# Designing an antibody Fv against fatty acid-binding protein 1

Target, fatty acid-binding protein 1 from Eumalacostraca: MSIAGKYVLSGNEKYADWLSAVGIPADLAAKLEAAKPSLDVTQSGNDIVIKTTAGDKNFTNTITLGKESQATLPGGIEYTVKLTLSGTTLNGTWDFGGKTGTATVEFTADGVTQTMIYNNIASKRIYSRQ

Starting Fv, numbered sequentially along each chain: VH: DVQLQESGPSLVKPSQTLSLTCSVTGDPVTNGPSSWIRKFPGNRLEYMGFVLNPEEIHYNPSLKSRISITRDTSKNQYYLDLNSVTTEDTATYYCANRGGVYWGQGTLVTVSA VL: DIVLTQSPATLSVTPGNSVSLSCRASQSVDYFLHWYQQKSHESPRLLIKYSWLRMSGIPSRFSGSGSGTDFTLSINSVETEDFGMYFCQQSNSNPFTFGGGTKLEIK

Predicted structure:
Amino acid sequence: MSIAGKYVLSGNEKYADWLSAVGIPADLAAKLEAAKPSLDVTQSGNDIVIKTTAGDKNFTNTITLGKESQATLPGGIEYTVKLTLSGTTLNGTWDFGGKTGTATVEFTADGVTQTMIYNNIASKRIYSRQ
Amino acid sequence: DVQLQESGPSLVKPSQTLSLTCSVTGDPVTNGPSSWIRKFPGNRLEYMGFVLNPEEIHYNPSLKSRISITRDTSKNQYYLDLNSVTTEDTATYYCANRGGVYWGQGTLVTVSA
Amino acid sequence: DIVLTQSPATLSVTPGNSVSLSCRASQSVDYFLHWYQQKSHESPRLLIKYSWLRMSGIPSRFSGSGSGTDFTLSINSVETEDFGMYFCQQSNSNPFTFGGGTKLEIK
């Protein structure tokens, strides 16, 4: 099963809690939680390119495996990750303004689950495969 | 550690093309926006343009007819070409990566006959 | 183009005192307003991203606030190393633009 594909956000778990914990202002956090991004994922060697559409915003990230890479929250807010790929699961860490935690991105036949952990808040963003 | 270094001429004659290179170590050039910014005498900063991933390039409209930003991922470099320069293009030119998280030292380019 | 107006143009302060620097946008830039410090003979240094997010390695005496059109950079208990130029920059629309700067100098 390839990680390449198109995905649409279908749900969140504790995302608002995570946004608050990392210091996102409340009105901005509400906008980010309400967003329903779509992803177009491709892979070329050690580079995973993720094109995201969320409302009127479009952004693209290149995740270079094993190296610090830029990622983007819905709404266009940038942060960094350092991820490795094992099978179809990305594992590693995220950094947002000096706060850090673990990140896991699991690809399955049904979709993608992104888990971001900070201060015992395990936030999940769940996408359905198109 | 990430380092950016500008290189190119310090003196360019009017009507010529200014060509600069940004060499990046410790981070791939594809990791976030890669930018060219210049500072004029008198502390005025101008955002000239940037490259997004994938290969999406955005120019300041005031420069659009004269500017070209390109990159070479195999060398981990990106480049500025500014055509038809005048003395008003005299400035310190900076490359910056990840939208301004990392900056080069800057290079003064003087446009003079 | 979005015009960013910084005030005051020059701010004289005795170390240990606190200051606020203003940046006003000609139209809304949402939270996409960033603050840079530039000391003499140095490259700009990103202090605050997205109006509020203090970058890694930036002392906690720096903070930012605002959204839309009115933005503030606050420096509590200014230290001698803080003197220099401060610029705001917006990334809401192309072209990205900078403010004219505020010079922070010793009183």

All structures and binding outcomes here are computed predictions, not measurements.

## Light Tyr31Phe and light Phe32Val

Light Tyr31 rests against target Pro25, Asp27 and Leu28 and hydrogen-bonds to Asp27; light Phe32 grazes the target. Replacing both reduces predicted binding. Light Phe31 loses the hydrogen bond and the Pro25 contact, and light Val32 makes no lasting contact. Either the missing hydroxyl or the smaller neighbor could be responsible.

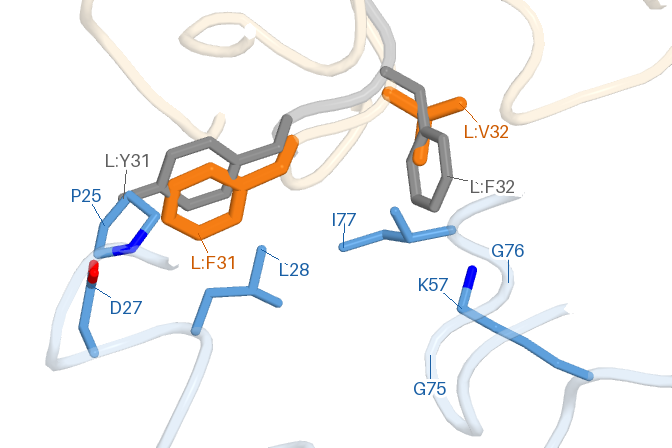
Light Tyr31Phe and Phe32Val near target Pro25, Asp27, Leu28 and Ile77, with old side chains gray, new ones orange and target residues blue. Each close-up shows one of several predicted models, with close polar atoms joined by dashes; the text counts only contacts that most of the models share.

## Heavy Arg98His and light Trp52Asn

Heavy Arg98 forms a salt bridge and a backbone hydrogen bond with target Glu68. Light Trp52 covers target Gly23, Ile24, Pro25 and Phe96. Predicted affinity is much lower, and no reliable binding arrangement emerges. Giving up both a positive charge and a broad nonpolar surface is a plausible cause.

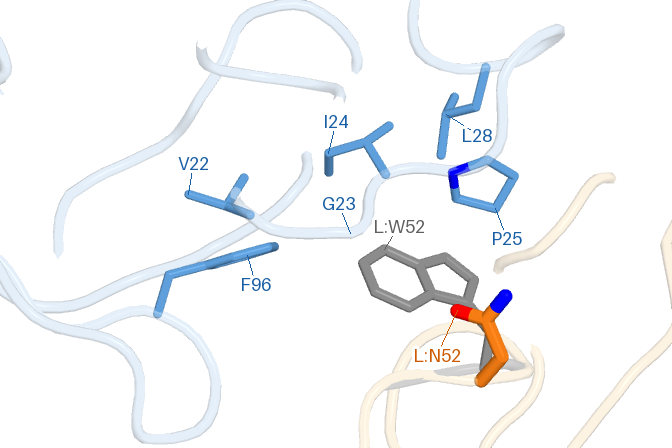
Light Trp52Asn, overlaid on the parent's pose, near target Gly23, Ile24, Pro25 and Phe96.

## Light Tyr50Lys and light Leu53Ile

Light Tyr50 lies against target Ile77 and hydrogen-bonds to the Glu78 backbone, while light Leu53 meets target Phe96 and Gly97. The pair is predicted to be strongly deleterious. The complex cannot be modelled confidently, though a charged, flexible lysine may substitute poorly for a ring beside isoleucine.

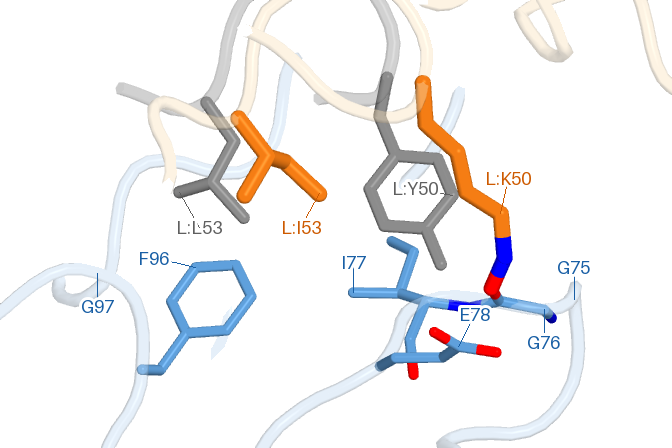
Light Tyr50Lys and Leu53Ile with target Ile77, Glu78, Phe96 and Gly97.

## Heavy Pro33Met and heavy Arg98Leu

Heavy Pro33 brushes target Gln70 and Glu78, and heavy Arg98 pairs with target Glu68. These replacements are predicted to diminish binding. Heavy Met33 finds no stable partner, and heavy Leu98 only grazes target Gln70. Two nonpolar side chains probably offer little to this acidic, polar surface.

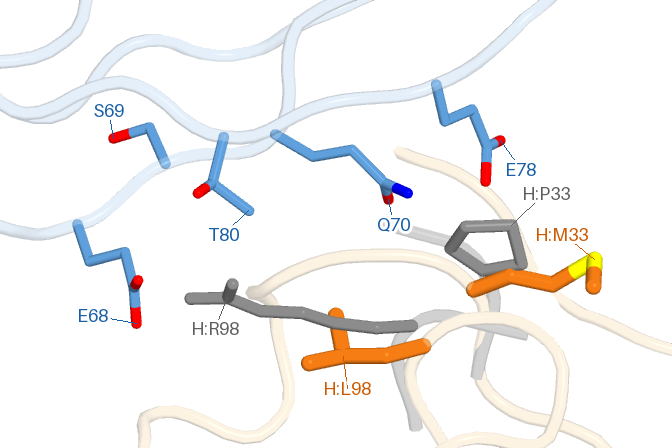
Heavy Pro33Met and Arg98Leu with target Glu68, Gln70 and Glu78.

## Heavy Arg98Lys and heavy Tyr102Phe

Both original residues meet target Glu68, the arginine closely and the tyrosine marginally. Predicted binding is essentially unchanged, and the parent sequence is kept. Heavy Lys98 skims target Glu68 and Gln70, while heavy Phe102 has no lasting contact. The salt bridge therefore seems dispensable here, perhaps because a positive charge remains nearby.

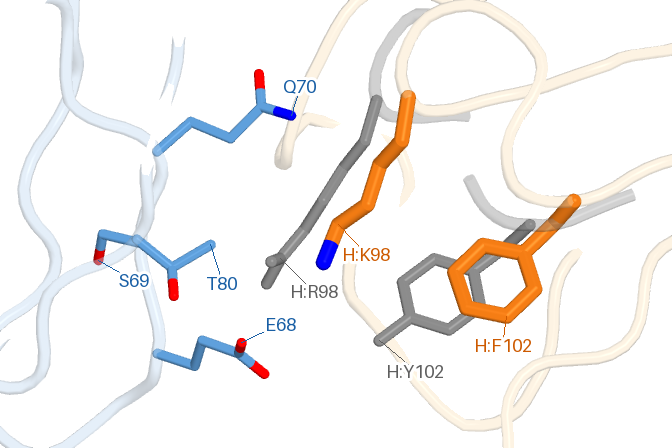
Heavy Arg98Lys and Tyr102Phe near target Glu68 and Gln70.

## Light Asp30Glu and light Leu53Tyr

Light Asp30 forms a salt bridge with target Lys31, and light Leu53 sits against target Phe96 and Gly97. This design has lower predicted affinity. Light Glu30 switches to target Lys57; light Tyr53 keeps the packing and adds a hydrogen bond to the target Gly97 backbone. These contacts do not readily explain the decline.

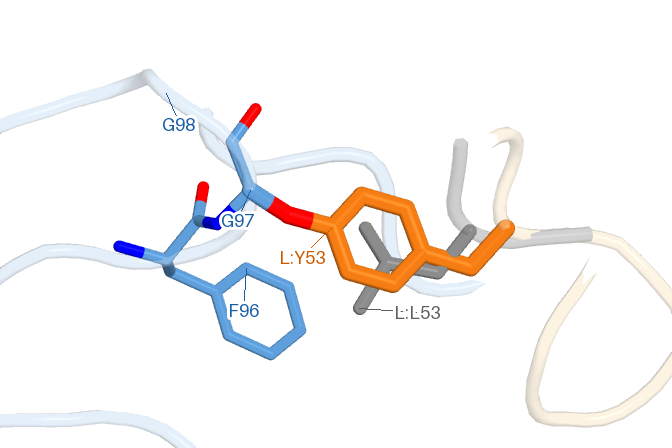
Light Leu53Tyr beside target Phe96, Gly97 and Gly98.

## Heavy Arg98Glu and light Tyr31Ser

Heavy Arg98 complements target Glu68, while light Tyr31 spans target Pro25, Asp27 and Leu28. Predicted binding is greatly reduced, with no dependable placement of the Fv. Repulsion between glutamates and loss of aromatic packing could both contribute.

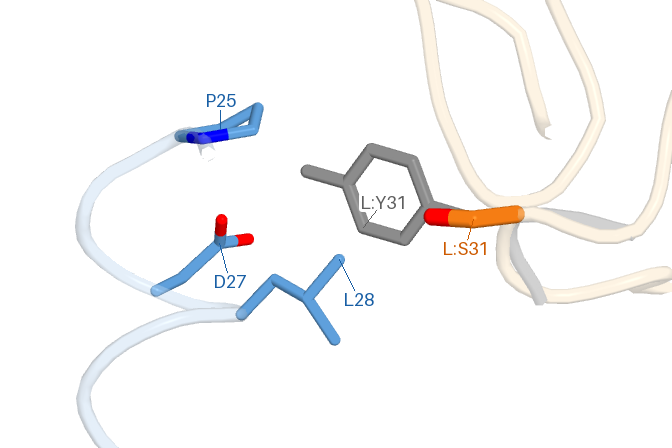
Light Tyr31Ser with target Pro25, Asp27 and Leu28.

## Heavy Gly32Tyr and light Tyr50Pro

Heavy Gly32 lightly touches target Gln70; light Tyr50 engages target Ile77 and Glu78. The replacements are predicted to diminish binding sharply. Heavy Tyr32 settles against target Ser69 and Gln70, but heavy Asn31 loses its Ser69 packing and Gln70 hydrogen bond. Light Pro50 retains only the target Ile77 contact. These losses, possibly with loop distortion by proline, appear to outweigh new hydrogen bonds elsewhere.

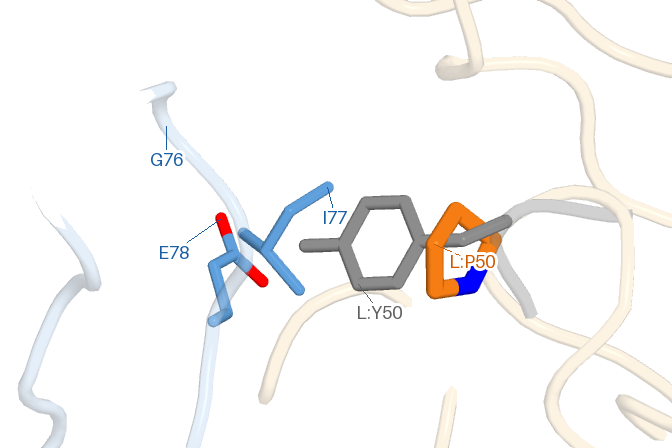
Light Tyr50Pro beside target Gly76, Ile77 and Glu78.

## Heavy Thr30Leu and light Trp52Arg

Heavy Thr30 just reaches target Thr62, and light Trp52 covers the patch around target Ile24 and Phe96. Predicted affinity is far lower. Heavy Leu30 grazes target Gln70. Light Arg52 keeps target Pro25 and gains a salt bridge to Asp27, but abandons Gly23, Ile24 and Phe96. The new charge pair probably cannot repay the lost packing.

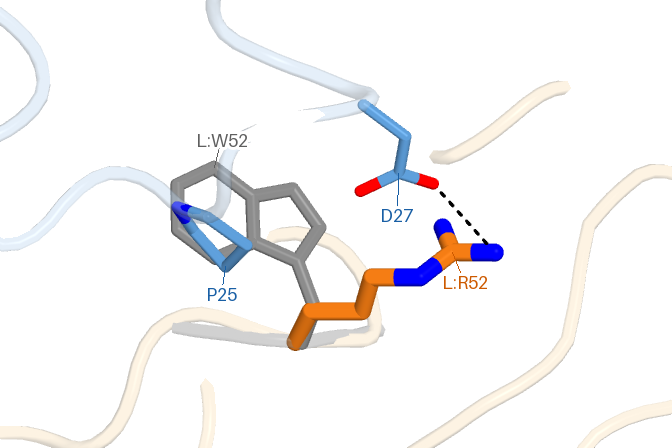
Light Trp52Arg near target Pro25 and Asp27, with the parent overlaid on the new pose.

## Heavy Gly32Leu and light Tyr50Trp

Heavy Gly32 borders target Gln70, and light Tyr50 touches target Ile77 while bonding to the Glu78 backbone. The combination is predicted to be highly deleterious. Light Trp50 contacts both residues without that bond. Heavy Leu32 gains no steady partner, and heavy Asn31 loses both hydrogen bonds to the target backbone. As with tyrosine, bulk at heavy position 32 may disturb its neighbor.

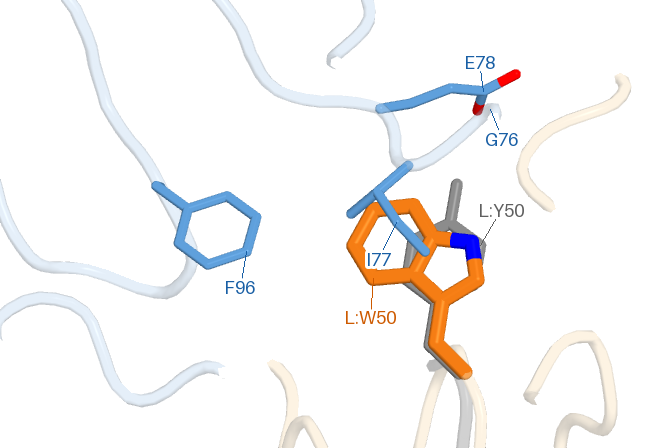
Light Tyr50Trp with target Gly76, Ile77, Glu78 and Phe96.

## Heavy Pro33Arg and heavy Leu52Tyr

Heavy Pro33 scarcely reaches target Gln70 and Glu78, and heavy Leu52 has no regular target contact. Predicted binding is improved, and this design becomes the parent sequence. Heavy Arg33 forms a salt bridge with target Glu78, while heavy Tyr52 packs against and hydrogen-bonds to target Gln70. Together they apparently outweigh the contacts heavy Asn31 loses with target Glu68 and Ser69, although neither replacement is tested alone.

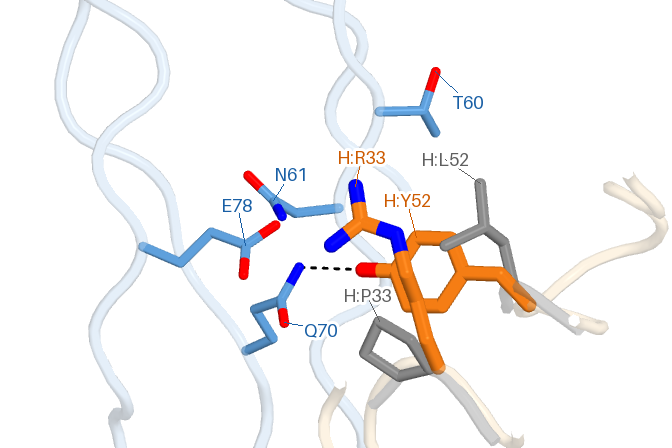
Heavy Pro33Arg and Leu52Tyr near target Gln70 and Glu78, with the earlier binder overlaid on the new pose.

## Heavy Tyr52Phe and light Tyr31Thr

Heavy Tyr52 hydrogen-bonds to target Gln70, and light Tyr31 to target Asp27. With both replaced, predicted affinity is much lower. Both bonds disappear: heavy Phe52 merely brushes target Thr60 and Gln70, and light Thr31 skims target Leu28 and Ile77. The result fits a preference for light Tyr31, without isolating it.

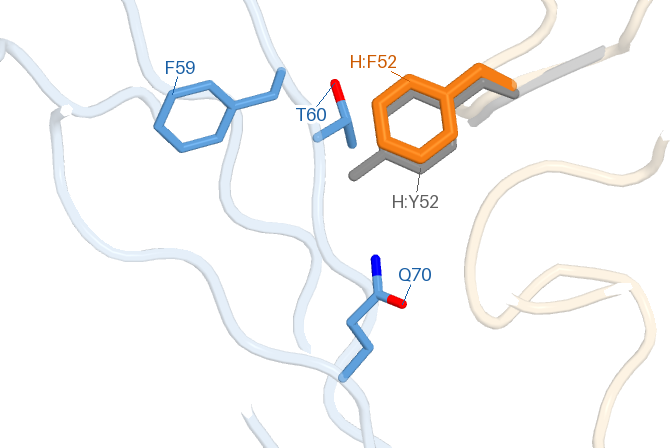
Heavy Tyr52Phe near target Phe59, Thr60 and Gln70, with the parent overlaid on the new pose.

## Heavy Tyr52His and light Trp52His

Heavy Tyr52 contacts target Gln70, while light Trp52 spreads over target Gly23, Ile24, Pro25 and Phe96. Predicted binding is severely reduced. Each histidine hydrogen-bonds to the target backbone, the heavy one at Thr60 and the light one at Gly23. However, light His52 packs only against target Pro25, again suggesting that the larger ring matters.

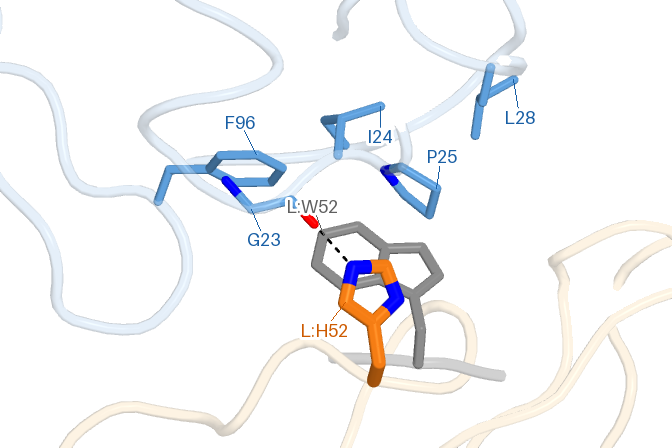
Light Trp52His with target Gly23, Ile24, Pro25 and Phe96.

## Heavy Tyr52Asp and light Ser93Asn

Heavy Tyr52 engages target Gln70, whereas light Ser93 has no persistent partner. The pair is predicted to boost binding, and both replacements enter the parent sequence. Neither new residue contacts the target steadily. Elsewhere, heavy Asn31 regains target Glu68 and Ser69, heavy Asn53 meets target Thr60, and heavy Asp27 no longer sits close to the like-charged target Glu68. The benefit may thus be indirect, through better seating of the heavy loops.

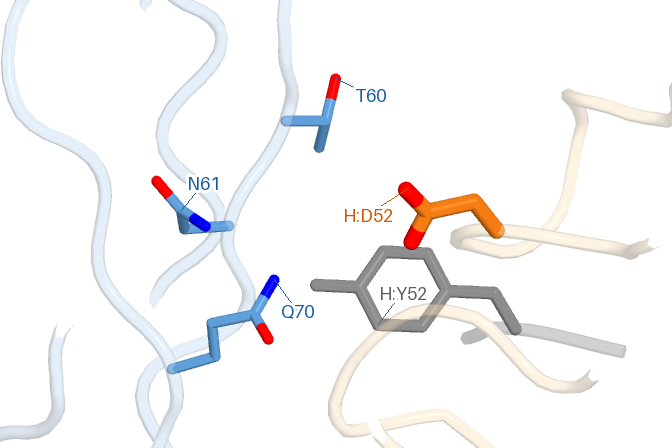
Heavy Tyr52Asp near target Thr60, Asn61 and Gln70.

## Heavy Asn31Ser and heavy Pro54Glu

Heavy Asn31 rests on target Ser69 and bonds to the backbone of Glu68 and Gln70; heavy Pro54 now lacks a stable contact. Predicted affinity is far lower. Heavy Ser31 only grazes target Gln70. Heavy Glu54 hydrogen-bonds to target Thr60, but heavy Asn53 loses target Thr60 and Thr62. Serine may be too short, and glutamate may displace its neighbor.

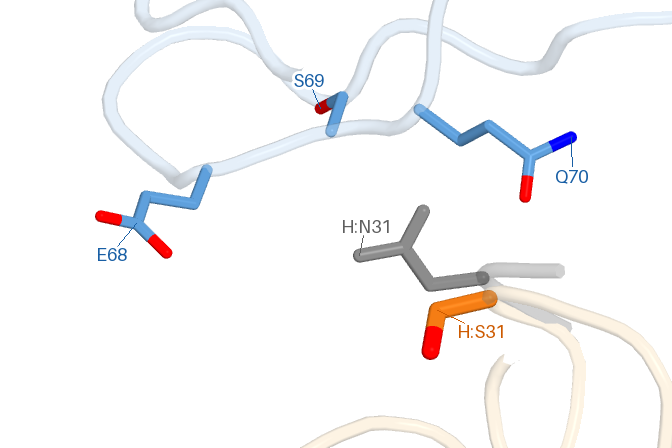
Heavy Asn31Ser beside target Glu68, Ser69 and Gln70.

## The resulting Fv: heavy Pro33Arg, heavy Leu52Asp and light Ser93Asn

The best design overall is: VH: DVQLQESGPSLVKPSQTLSLTCSVTGDPVTNGRSSWIRKFPGNRLEYMGFVDNPEEIHYNPSLKSRISITRDTSKNQYYLDLNSVTTEDTATYYCANRGGVYWGQGTLVTVSA VL: DIVLTQSPATLSVTPGNSVSLSCRASQSVDYFLHWYQQKSHESPRLLIKYSWLRMSGIPSRFSGSGSGTDFTLSINSVETEDFGMYFCQQSNNNPFTFGGGTKLEIK

Its predicted binding is greatly improved over the start, and its interface is modelled with confidence.

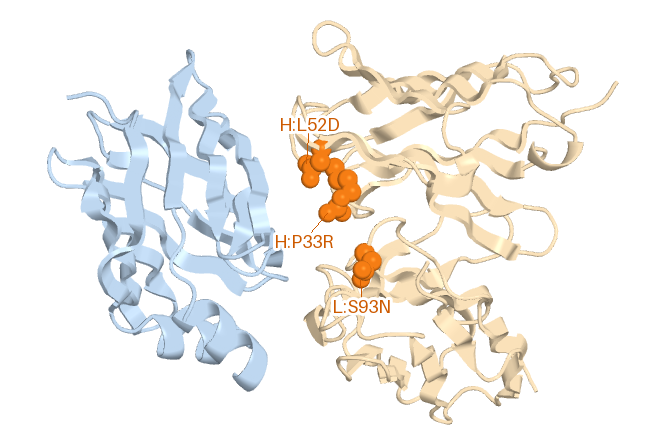
The final complex, with the target pale blue, the binder pale orange and side chains that differ from the start as orange spheres.

## What this target wants from a binder

Because replacements come in pairs, preferences at single positions are inferences.

On the light chain, the predictions favor aromatic packing: Tyr31 against target Pro25, Asp27 and Leu28, Tyr50 against target Ile77, and Trp52 across target Gly23 to Pro25 and Phe96. Both tyrosines also supply hydrogen bonds. Light Phe32 and Leu53 extend the nonpolar surface, and light Lys49 pairs with target Glu78.

On the heavy chain, they favor positive and polar side chains: Arg33 facing target Glu78, arginine or lysine at position 98 near target Glu68, Asn31 along the target backbone at Glu68 and Gln70, and Asn53 at target Thr60 and Thr62. Heavy position 52 need not touch the target.

The predictions argue against shrinking the light-chain aromatics, sacrificing their hydrogen bonds, enlarging heavy Gly32, shortening heavy Asn31 or removing the positive charge at heavy position 98. They favor adding contacts from underused positions while keeping these anchors.